# Substitutions in a nanobody directed at a molybdopterin synthase sulfur carrier

The target is the sulfur carrier subunit of molybdopterin synthase from Hyphomicrobiales, a small protein involved in making the molybdenum cofactor.

Target sequence: MKIIFFAKIREIIGKEEENIAFPENVRTVNDMLSFLKEYNKIYYNVFENYDFLIACDEELVDMDYNISKTKEIAIFPPVTGG

Starting nanobody sequence: QVQLQESGGGLVQPGGSLRLSCAASGDISIFNMMGWYRQSPGKQRELVATIITEGGKIHVYSVKGRFTISRENAKNAWYLQMNSLKPEDTGVYYCHAEDESEESSWGQGTQVTVSS

This is the structural model for those sequences.
């Protein structure tokens, strides 16, 4: 699984992308976020303290989206204000 | 400062189509993120589609199936094509852009109403 980071999220994490092989029990976006929080404390900080949006294979998705066949995930901040 | 102005909103029947336009007052090549947000009554503003330019690559992300974002650099504009419209698509649609310094520009919004 390839994960791409953009904008503020990329700056905080300090890299443009990550390649991770998720175990079979990681099936949804929410499962993936829980796994990543344990994988690295920088991910824990980002996902606990900052707002973010998720796209799977170019589709904007919610936390319940099944990622079992997803090849690429993008993580980026929402725009605040308005 | 670049100013953004939406157009193309209106009243449309379910199953119809609309094309929203975002016209910029300046060169849009300075933006590394451009997109469309919507705000339905009683809900938070949500991202509908975006184009992100990173390292000379173009990434396009959108909500499932019915909406397509595109841009025309020569016209300093980007667009949202909305097909198979449903009543739940009703809301105010905003165009948005962000430059490499993470400075945001917003349009004032255009109303889209999907009702019979």
């Amino acid at each position: 699984m390839k994960i791409i980071f953009f904008a503020k999220i990329r700056e905080i994490i300090g890299k443009e992308e990550e390649n991770i092989a998720f175990p079979e029990n990681v099936r949804t976006v929410n499962d993936m976020l829980s796994f990543l929080k344990e994988y690295n404390k920088i991910y824990y900080n980002v996902f606990e303290n900052y707002d973010f949006l998720i796209a799977c294979d170019e589709e904007l998705v919610d936390m319940d989206y099944n990622i079992s066949k997803t090849k690429e995930i993008a993580i980026f901040p929402p725009v605040t204000g308005g | 400062q670049v100013q953004l102005q939406e157009s193309g909103g209106g009243l449309v029947q379910p199953g119809g189509s609309l094309r929203l336009s975002c016209a910029a007052s300046g060169d849009i090549s300075i933006f590394n993120m451009m997109g469309w947000y919507r705000q339905s009554p009683g809900k938070q503003r949500e991202l509908v589609a975006t184009i992100i330019t990173e390292g000379g690559k173009i990434h396009v992300y959108s909500v499932k199936g019915r909406f397509t974002i595109s841009r025309e650099n020569a016209k300093n504009a980007w667009y949202l094509q909305m097909n198979s419209l449903k009543p739940e698509d009703t809301g105010v649609y905003y165009c948005h852009a962000e430059d490499e310094s993470e400075e945001s520009s917003w349009g004032q919004g255009t109303q889209v109403t999907v009702s019979s």

The target's site centres on a hydrophobic strand surface formed by Phe6, Leu53, Ala55, Ala74 and Phe76. Around it lie a helix bearing Arg10 and Glu11, a loop of Glu58, Glu59 and Leu60, and the C-terminal tail from Pro77 to Gly82. Numbering is sequential along each chain and follows no antibody scheme.

In the starting nanobody, framework residues Leu47 and Tyr61 cover the strand surface, while Ile52, Glu54 and His59 of CDR2 gather around the target's Phe6. The binder's Tyr37, His96 and Trp106 meet Val79 in the tail.

All structures and binding outcomes described here are computer predictions, not measurements. Each mutant carries one substitution in the binder and is compared with the best design so far.

## Leucine in place of His59

Leucine in place of His59, in CDR2, is predicted to be harmful. The histidine rests against the target's Phe6, whereas the mutant cannot be placed on the target with confidence. A flat ring may suit Phe6 better than a branched chain, and histidine stays.

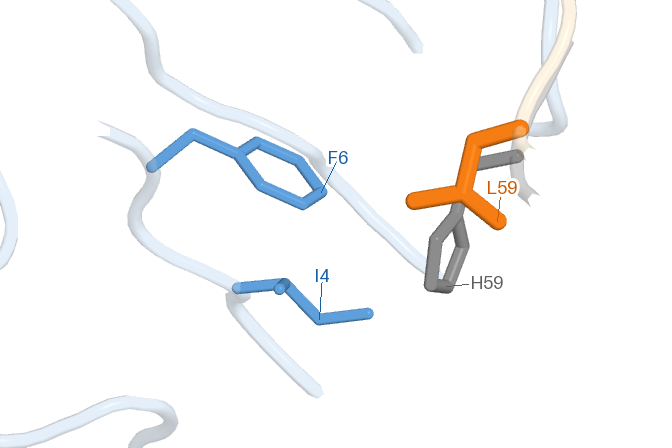
Leucine in place of His59 near the target's Ile4 and Phe6, with the old side chain gray, the new one orange and target residues blue. Each close-up shows one of several predicted models, with close polar atoms joined by dashes; the text follows the consensus of the predictions, so the two can differ.

## Glycine in place of Glu102

Glycine in place of Glu102, in CDR3, is predicted to be harmless. The glutamate lies near the target's Glu11, and glycine removes this pairing of negative charges without forming a lasting contact. Any repulsion is probably weak, and the substitution is not kept.

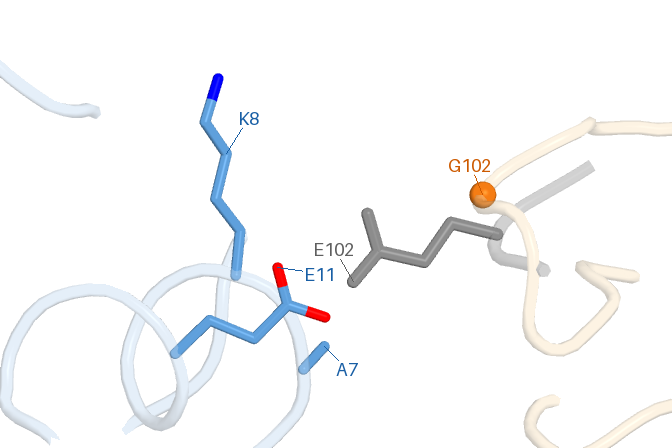
Glycine in place of Glu102, with the target's Ala7, Lys8 and Glu11.

## Tyrosine in place of Glu98

Tyrosine in place of Glu98, also in CDR3, is expected to enhance affinity. The glutamate only grazes the target's Val79, and the tyrosine makes no consistent contact in this mutant, so contacts do not explain the gain. An uncharged ring may be a better neighbour for the nonpolar valine than a carboxylate. This mutant becomes the best design so far.

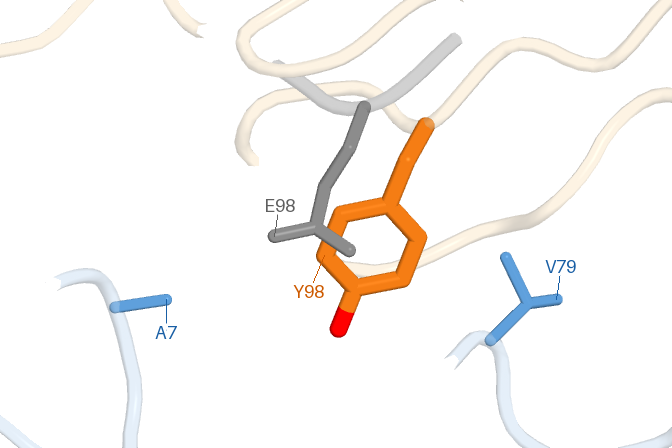
Tyrosine in place of Glu98, with the target's Ala7 and Val79.

## Phenylalanine in place of His96

Phenylalanine in place of His96, at the base of CDR3, is predicted to be helpful and is carried forward with Tyr98. Both rings lie against the target's Val79, but phenylalanine lacks polar nitrogens and probably makes a better hydrophobic partner. The surroundings also adjust: the binder's Met33 reaches Val79 as Tyr37 loses its packing there, and its Ser104 forms a hydrogen bond to the backbone of the target's Thr80.

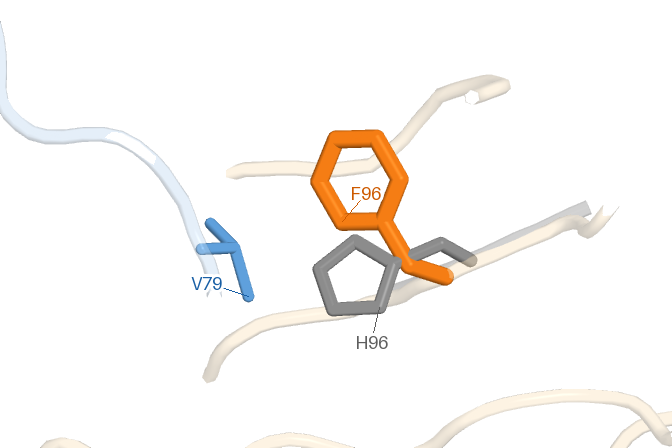
Phenylalanine in place of His96, beside the target's Val79.

## Leucine in place of His59, alongside Phe96 and Tyr98

In this new background, leucine in place of His59 is again expected to reduce affinity. The leucine does reach the target's Phe6, but the binder's Tyr61 leaves that ring and touches the target's Asp57. Histidine, which is retained, may help hold Tyr61 in position as well as making its own contact.

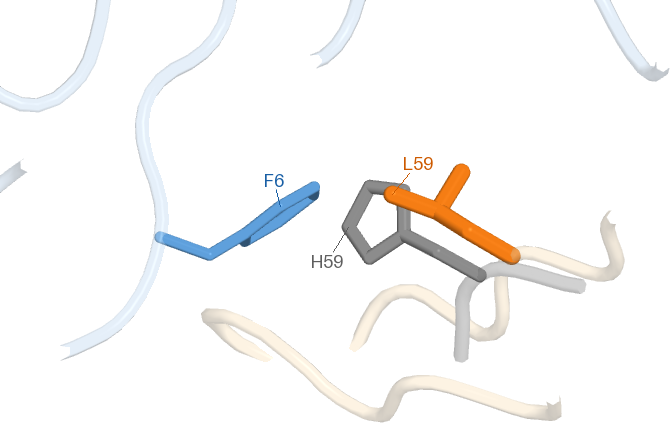
Leucine in place of His59, beside the target's Phe6.

## Aspartate in place of Glu100

Aspartate in place of Glu100 leaves predicted affinity about the same. Neither residue at this CDR3 position engages the target steadily, and shortening the side chain preserves its charge. Glutamate remains.

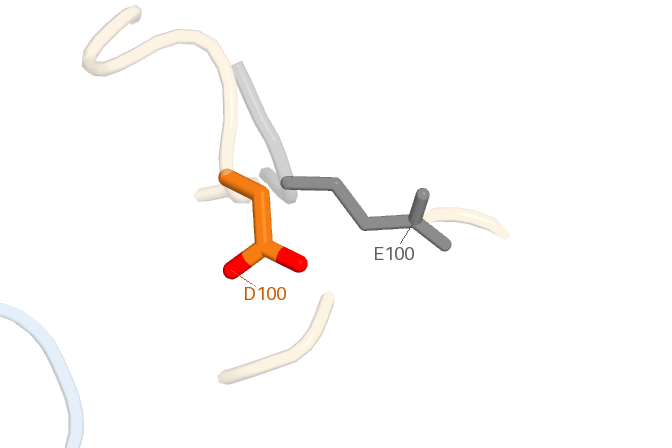
Aspartate in place of Glu100, with no target residue close enough to draw.

## Glutamine in place of Ile52

Glutamine in place of Ile52, in CDR2, is predicted to be very harmful and is discarded. The isoleucine now spans the target's Phe6 and Phe76, whereas glutamine reaches only Phe76. The binder's Met33 also loses contact with the target's Phe76 and Val79. A polar amide seems poorly suited to these aromatic rings, and the disturbance extends to neighbouring packing.

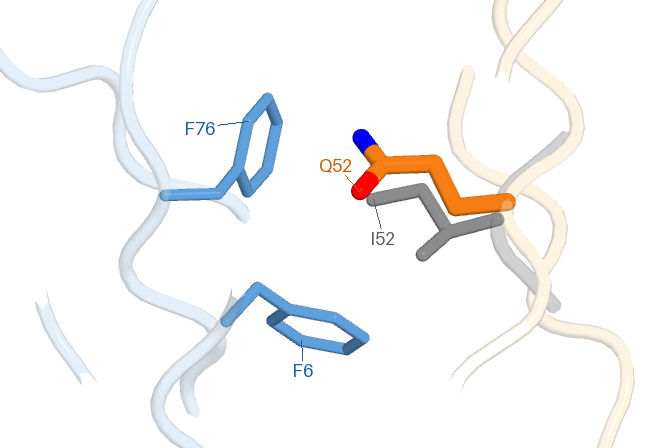
Glutamine in place of Ile52, with the target's Phe6 and Phe76.

## Isoleucine in place of Ser104

Isoleucine in place of Ser104, in CDR3, is expected to reduce affinity. The serine's hydrogen bond to the backbone of the target's Thr80 disappears, while the isoleucine and the binder's Tyr37 settle against Val79. The added hydrophobic contact apparently fails to compensate for losing a polar anchor on the tail, so serine is kept.

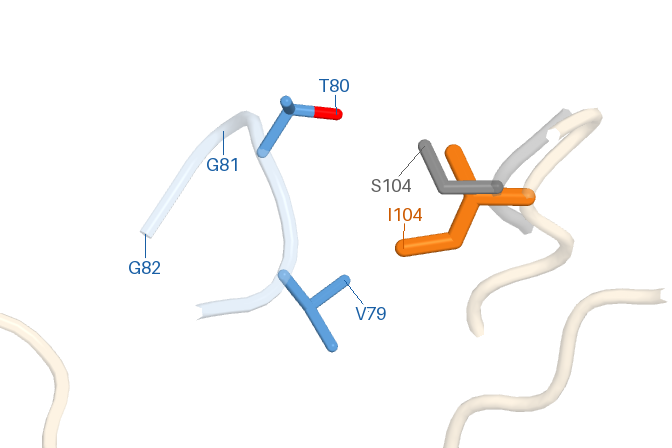
Isoleucine in place of Ser104, with the target's Val79, Thr80, Gly81 and Gly82.

## Tryptophan in place of Tyr98

Tryptophan in place of Tyr98 is predicted to be harmless. In the best design so far, the tyrosine lies against the target's Val79, while the larger indole meets Ala7 and Pro77 instead. Trading one nonpolar contact surface for another suggests that either ring can serve here. Tyrosine stays.

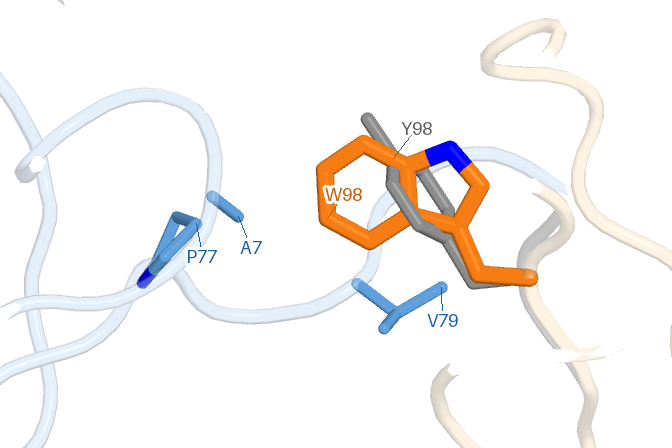
Tryptophan in place of Tyr98, with the target's Ala7, Pro77 and Val79.

## Histidine in place of Ile52

Histidine in place of Ile52 is expected to reduce affinity sharply. Where isoleucine bridges the target's Phe6 and Phe76, the mutant yields no reliable bound arrangement. As with glutamine, polarity in this hydrophobic patch is a likely cause, and the substitution is dropped.

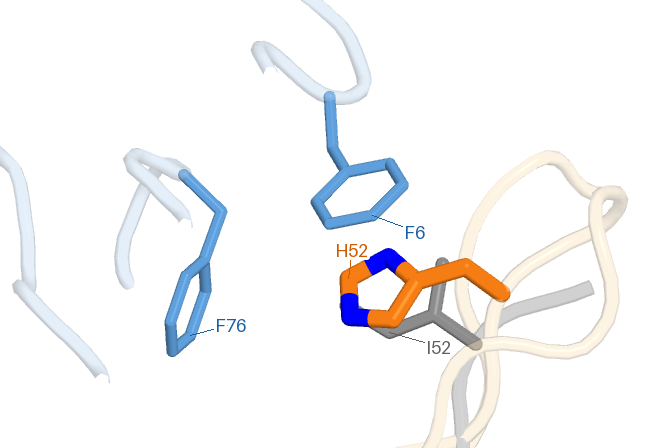
Histidine in place of Ile52, with the target's Phe6 and Phe76.

## Tyrosine in place of His59

Tyrosine in place of His59 is predicted to be very harmful and is not retained. The binder shifts, and residue 59 exchanges its contact with the target's Phe6 for backbone hydrogen bonds to the target's Glu58 and Leu60. The binder's Ile58 and Tyr37 gain contacts, but its Met33, Leu47 and Ile52 separate from the target's Val79, Leu53 and Phe76, respectively. A ring alone is therefore not enough, and together with leucine this suggests that histidine's particular size and polarity matter.

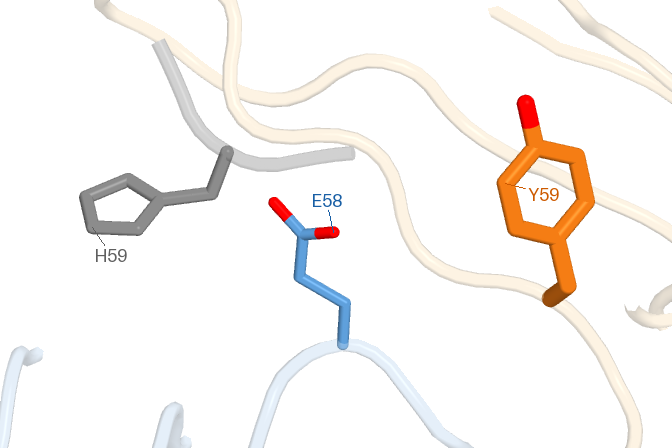
Tyrosine in place of His59 near the target's Glu58, with the old binder laid onto the new pose.

## Alanine in place of Thr50

Alanine in place of Thr50, in CDR2, is predicted to be harmful. Threonine lightly touches the target's Phe76, and alanine loses that contact, although the binder's Glu54 gains a hydrogen bond to the backbone of the target's Ala7. Threonine may fill a small space or support its strand, and it is preserved.

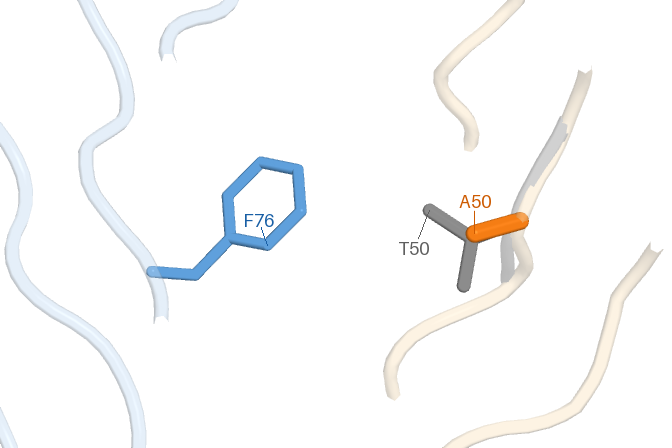
Alanine in place of Thr50, near the target's Phe76.

## Phenylalanine in place of Ile52

Phenylalanine in place of Ile52 is expected to reduce affinity, though less than glutamine or histidine. It still reaches the target's Phe6 and Phe76, but the binder moves. The binder's Met33 slides from the target's Phe76 and Val79 to Pro77, its Leu47 leaves Leu53, and its Asn32 and Ile58 find new contacts. The position appears to need compactness as well as hydrophobicity, so isoleucine remains.

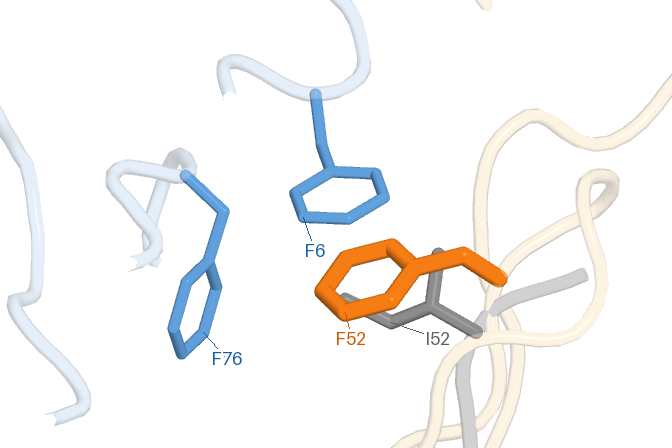
Phenylalanine in place of Ile52, with the target's Phe6 and Phe76.

## Proline in place of Thr50

Proline in place of Thr50 is predicted to be very harmful and is set aside. Threonine's light contact with the target's Phe76 gives way to a complex that cannot be modelled with confidence. Proline lacks a backbone amide hydrogen and fits strands poorly, so it may distort the support for CDR2, which would explain why it fares worse than alanine.

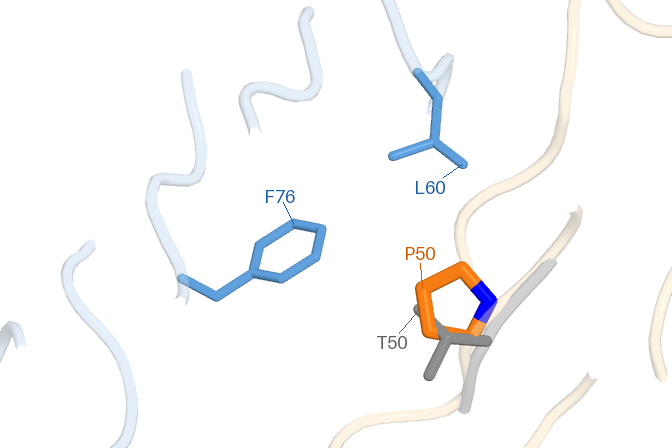
Proline in place of Thr50, with the target's Leu60 and Phe76.

## Aspartate in place of Ile58

Aspartate in place of Ile58, in the binder's CDR2, is expected to enhance affinity, and this mutant becomes the best design so far. Neither side chain has a persistent partner on the target, so contacts offer no explanation. Replacing a possibly exposed hydrophobic group with a charged one might favor the local conformation, but this is conjecture.

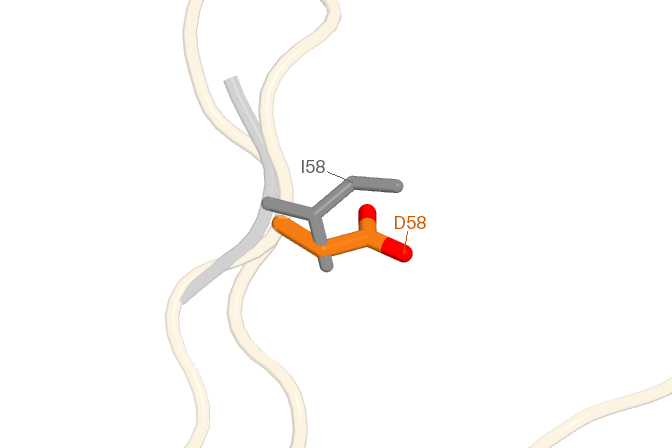
Aspartate in place of Ile58, with no target residue close enough to draw.

## Leucine in place of Phe96

Leucine in place of Phe96 is predicted to be harmful. Both residues contact the target's Val79, so the list of partners does not distinguish them. Since phenylalanine also outperforms histidine, the position probably favors a side chain that is both broad and nonpolar. Phenylalanine is kept.

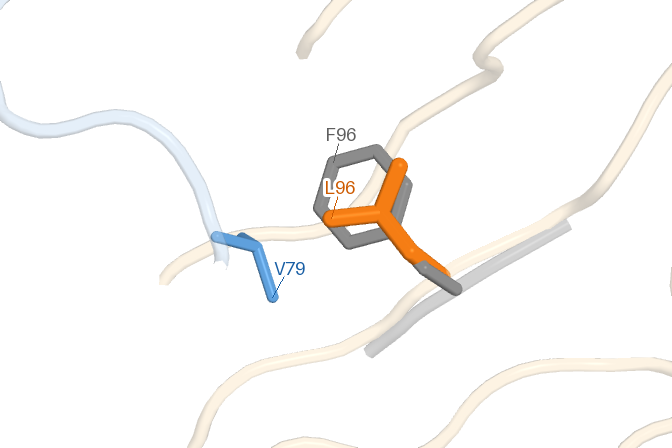
Leucine in place of Phe96, beside the target's Val79.

## Aspartate in place of Glu100, alongside Asp58

With Asp58 present, aspartate in place of Glu100 is again predicted to be harmless. The position stays clear of the target, and although the binder's Tyr98 loses contact with the target's Val79, no appreciable cost follows. The substitution is not adopted.

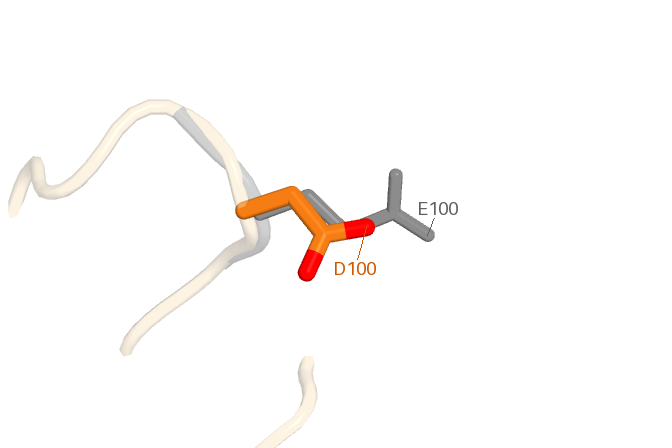
Aspartate in place of Glu100, with no target residue near enough to show.

## Proline in place of Gly55

Proline in place of Gly55, in CDR2, has essentially no effect on expected affinity. Neither residue makes a stable contact with the target, and the loop seems to tolerate a more rigid backbone here. Glycine stays.

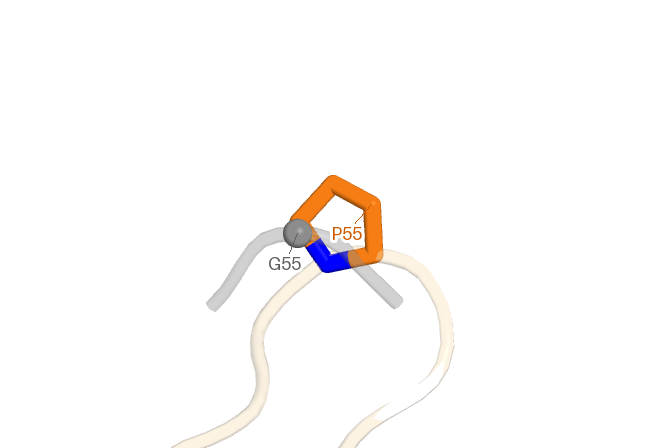
Proline in place of Gly55, with no target residue close enough to draw.

## The resulting design and what the target favors

The best design overall carries aspartate in place of Ile58, phenylalanine in place of His96 and tyrosine in place of Glu98. It is predicted to bind far better than the starting nanobody, with moderate confidence in the modelled interface.

Final nanobody sequence: QVQLQESGGGLVQPGGSLRLSCAASGDISIFNMMGWYRQSPGKQRELVATIITEGGKDHVYSVKGRFTISRENAKNAWYLQMNSLKPEDTGVYYCFAYDESEESSWGQGTQVTVSS

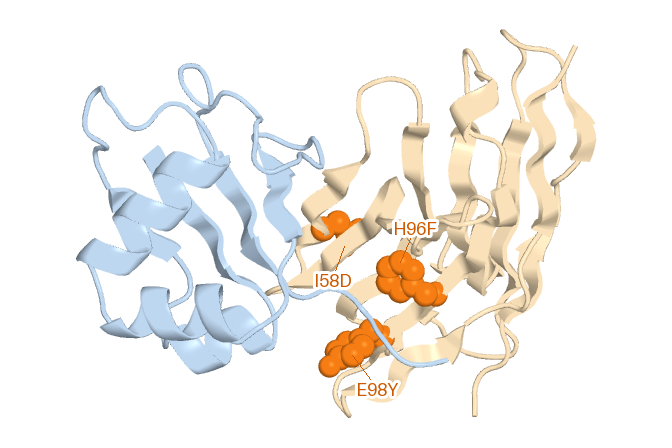
The whole final complex, with the target pale blue, the binder pale orange and side chains that differ from the start shown as orange spheres.

On the strand surface around the target's Phe6 and Phe76, the predictions favor a close fit from the binder: compact, hydrophobic isoleucine at 52, histidine at 59 and threonine at 50. The binder's Leu47 and Tyr61 extend this packing. At the margins, its Glu54 forms a salt bridge with the target's Arg10, and its Ser62 pairs backbone to backbone with the target's Glu58 and Leu60, although none of these supporting residues is varied here.

At the target's tail, the predictions favor nonpolar cover for Val79, with phenylalanine at binder position 96 and tyrosine or tryptophan at 98, accompanied by Met33 and Trp106. The binder's Ser104 and Tyr37 supply hydrogen bonds to the tail's backbone. Away from direct contact, aspartate is preferred to isoleucine at binder position 58, while positions 55, 100 and 102 tolerate the substitutions tried.

The binder substitutions to avoid, on these predictions, are polar or bulky residues at 52, leucine or tyrosine at 59, alanine or proline at 50, leucine at 96, and a hydrophobic replacement that sacrifices the hydrogen bond at 104.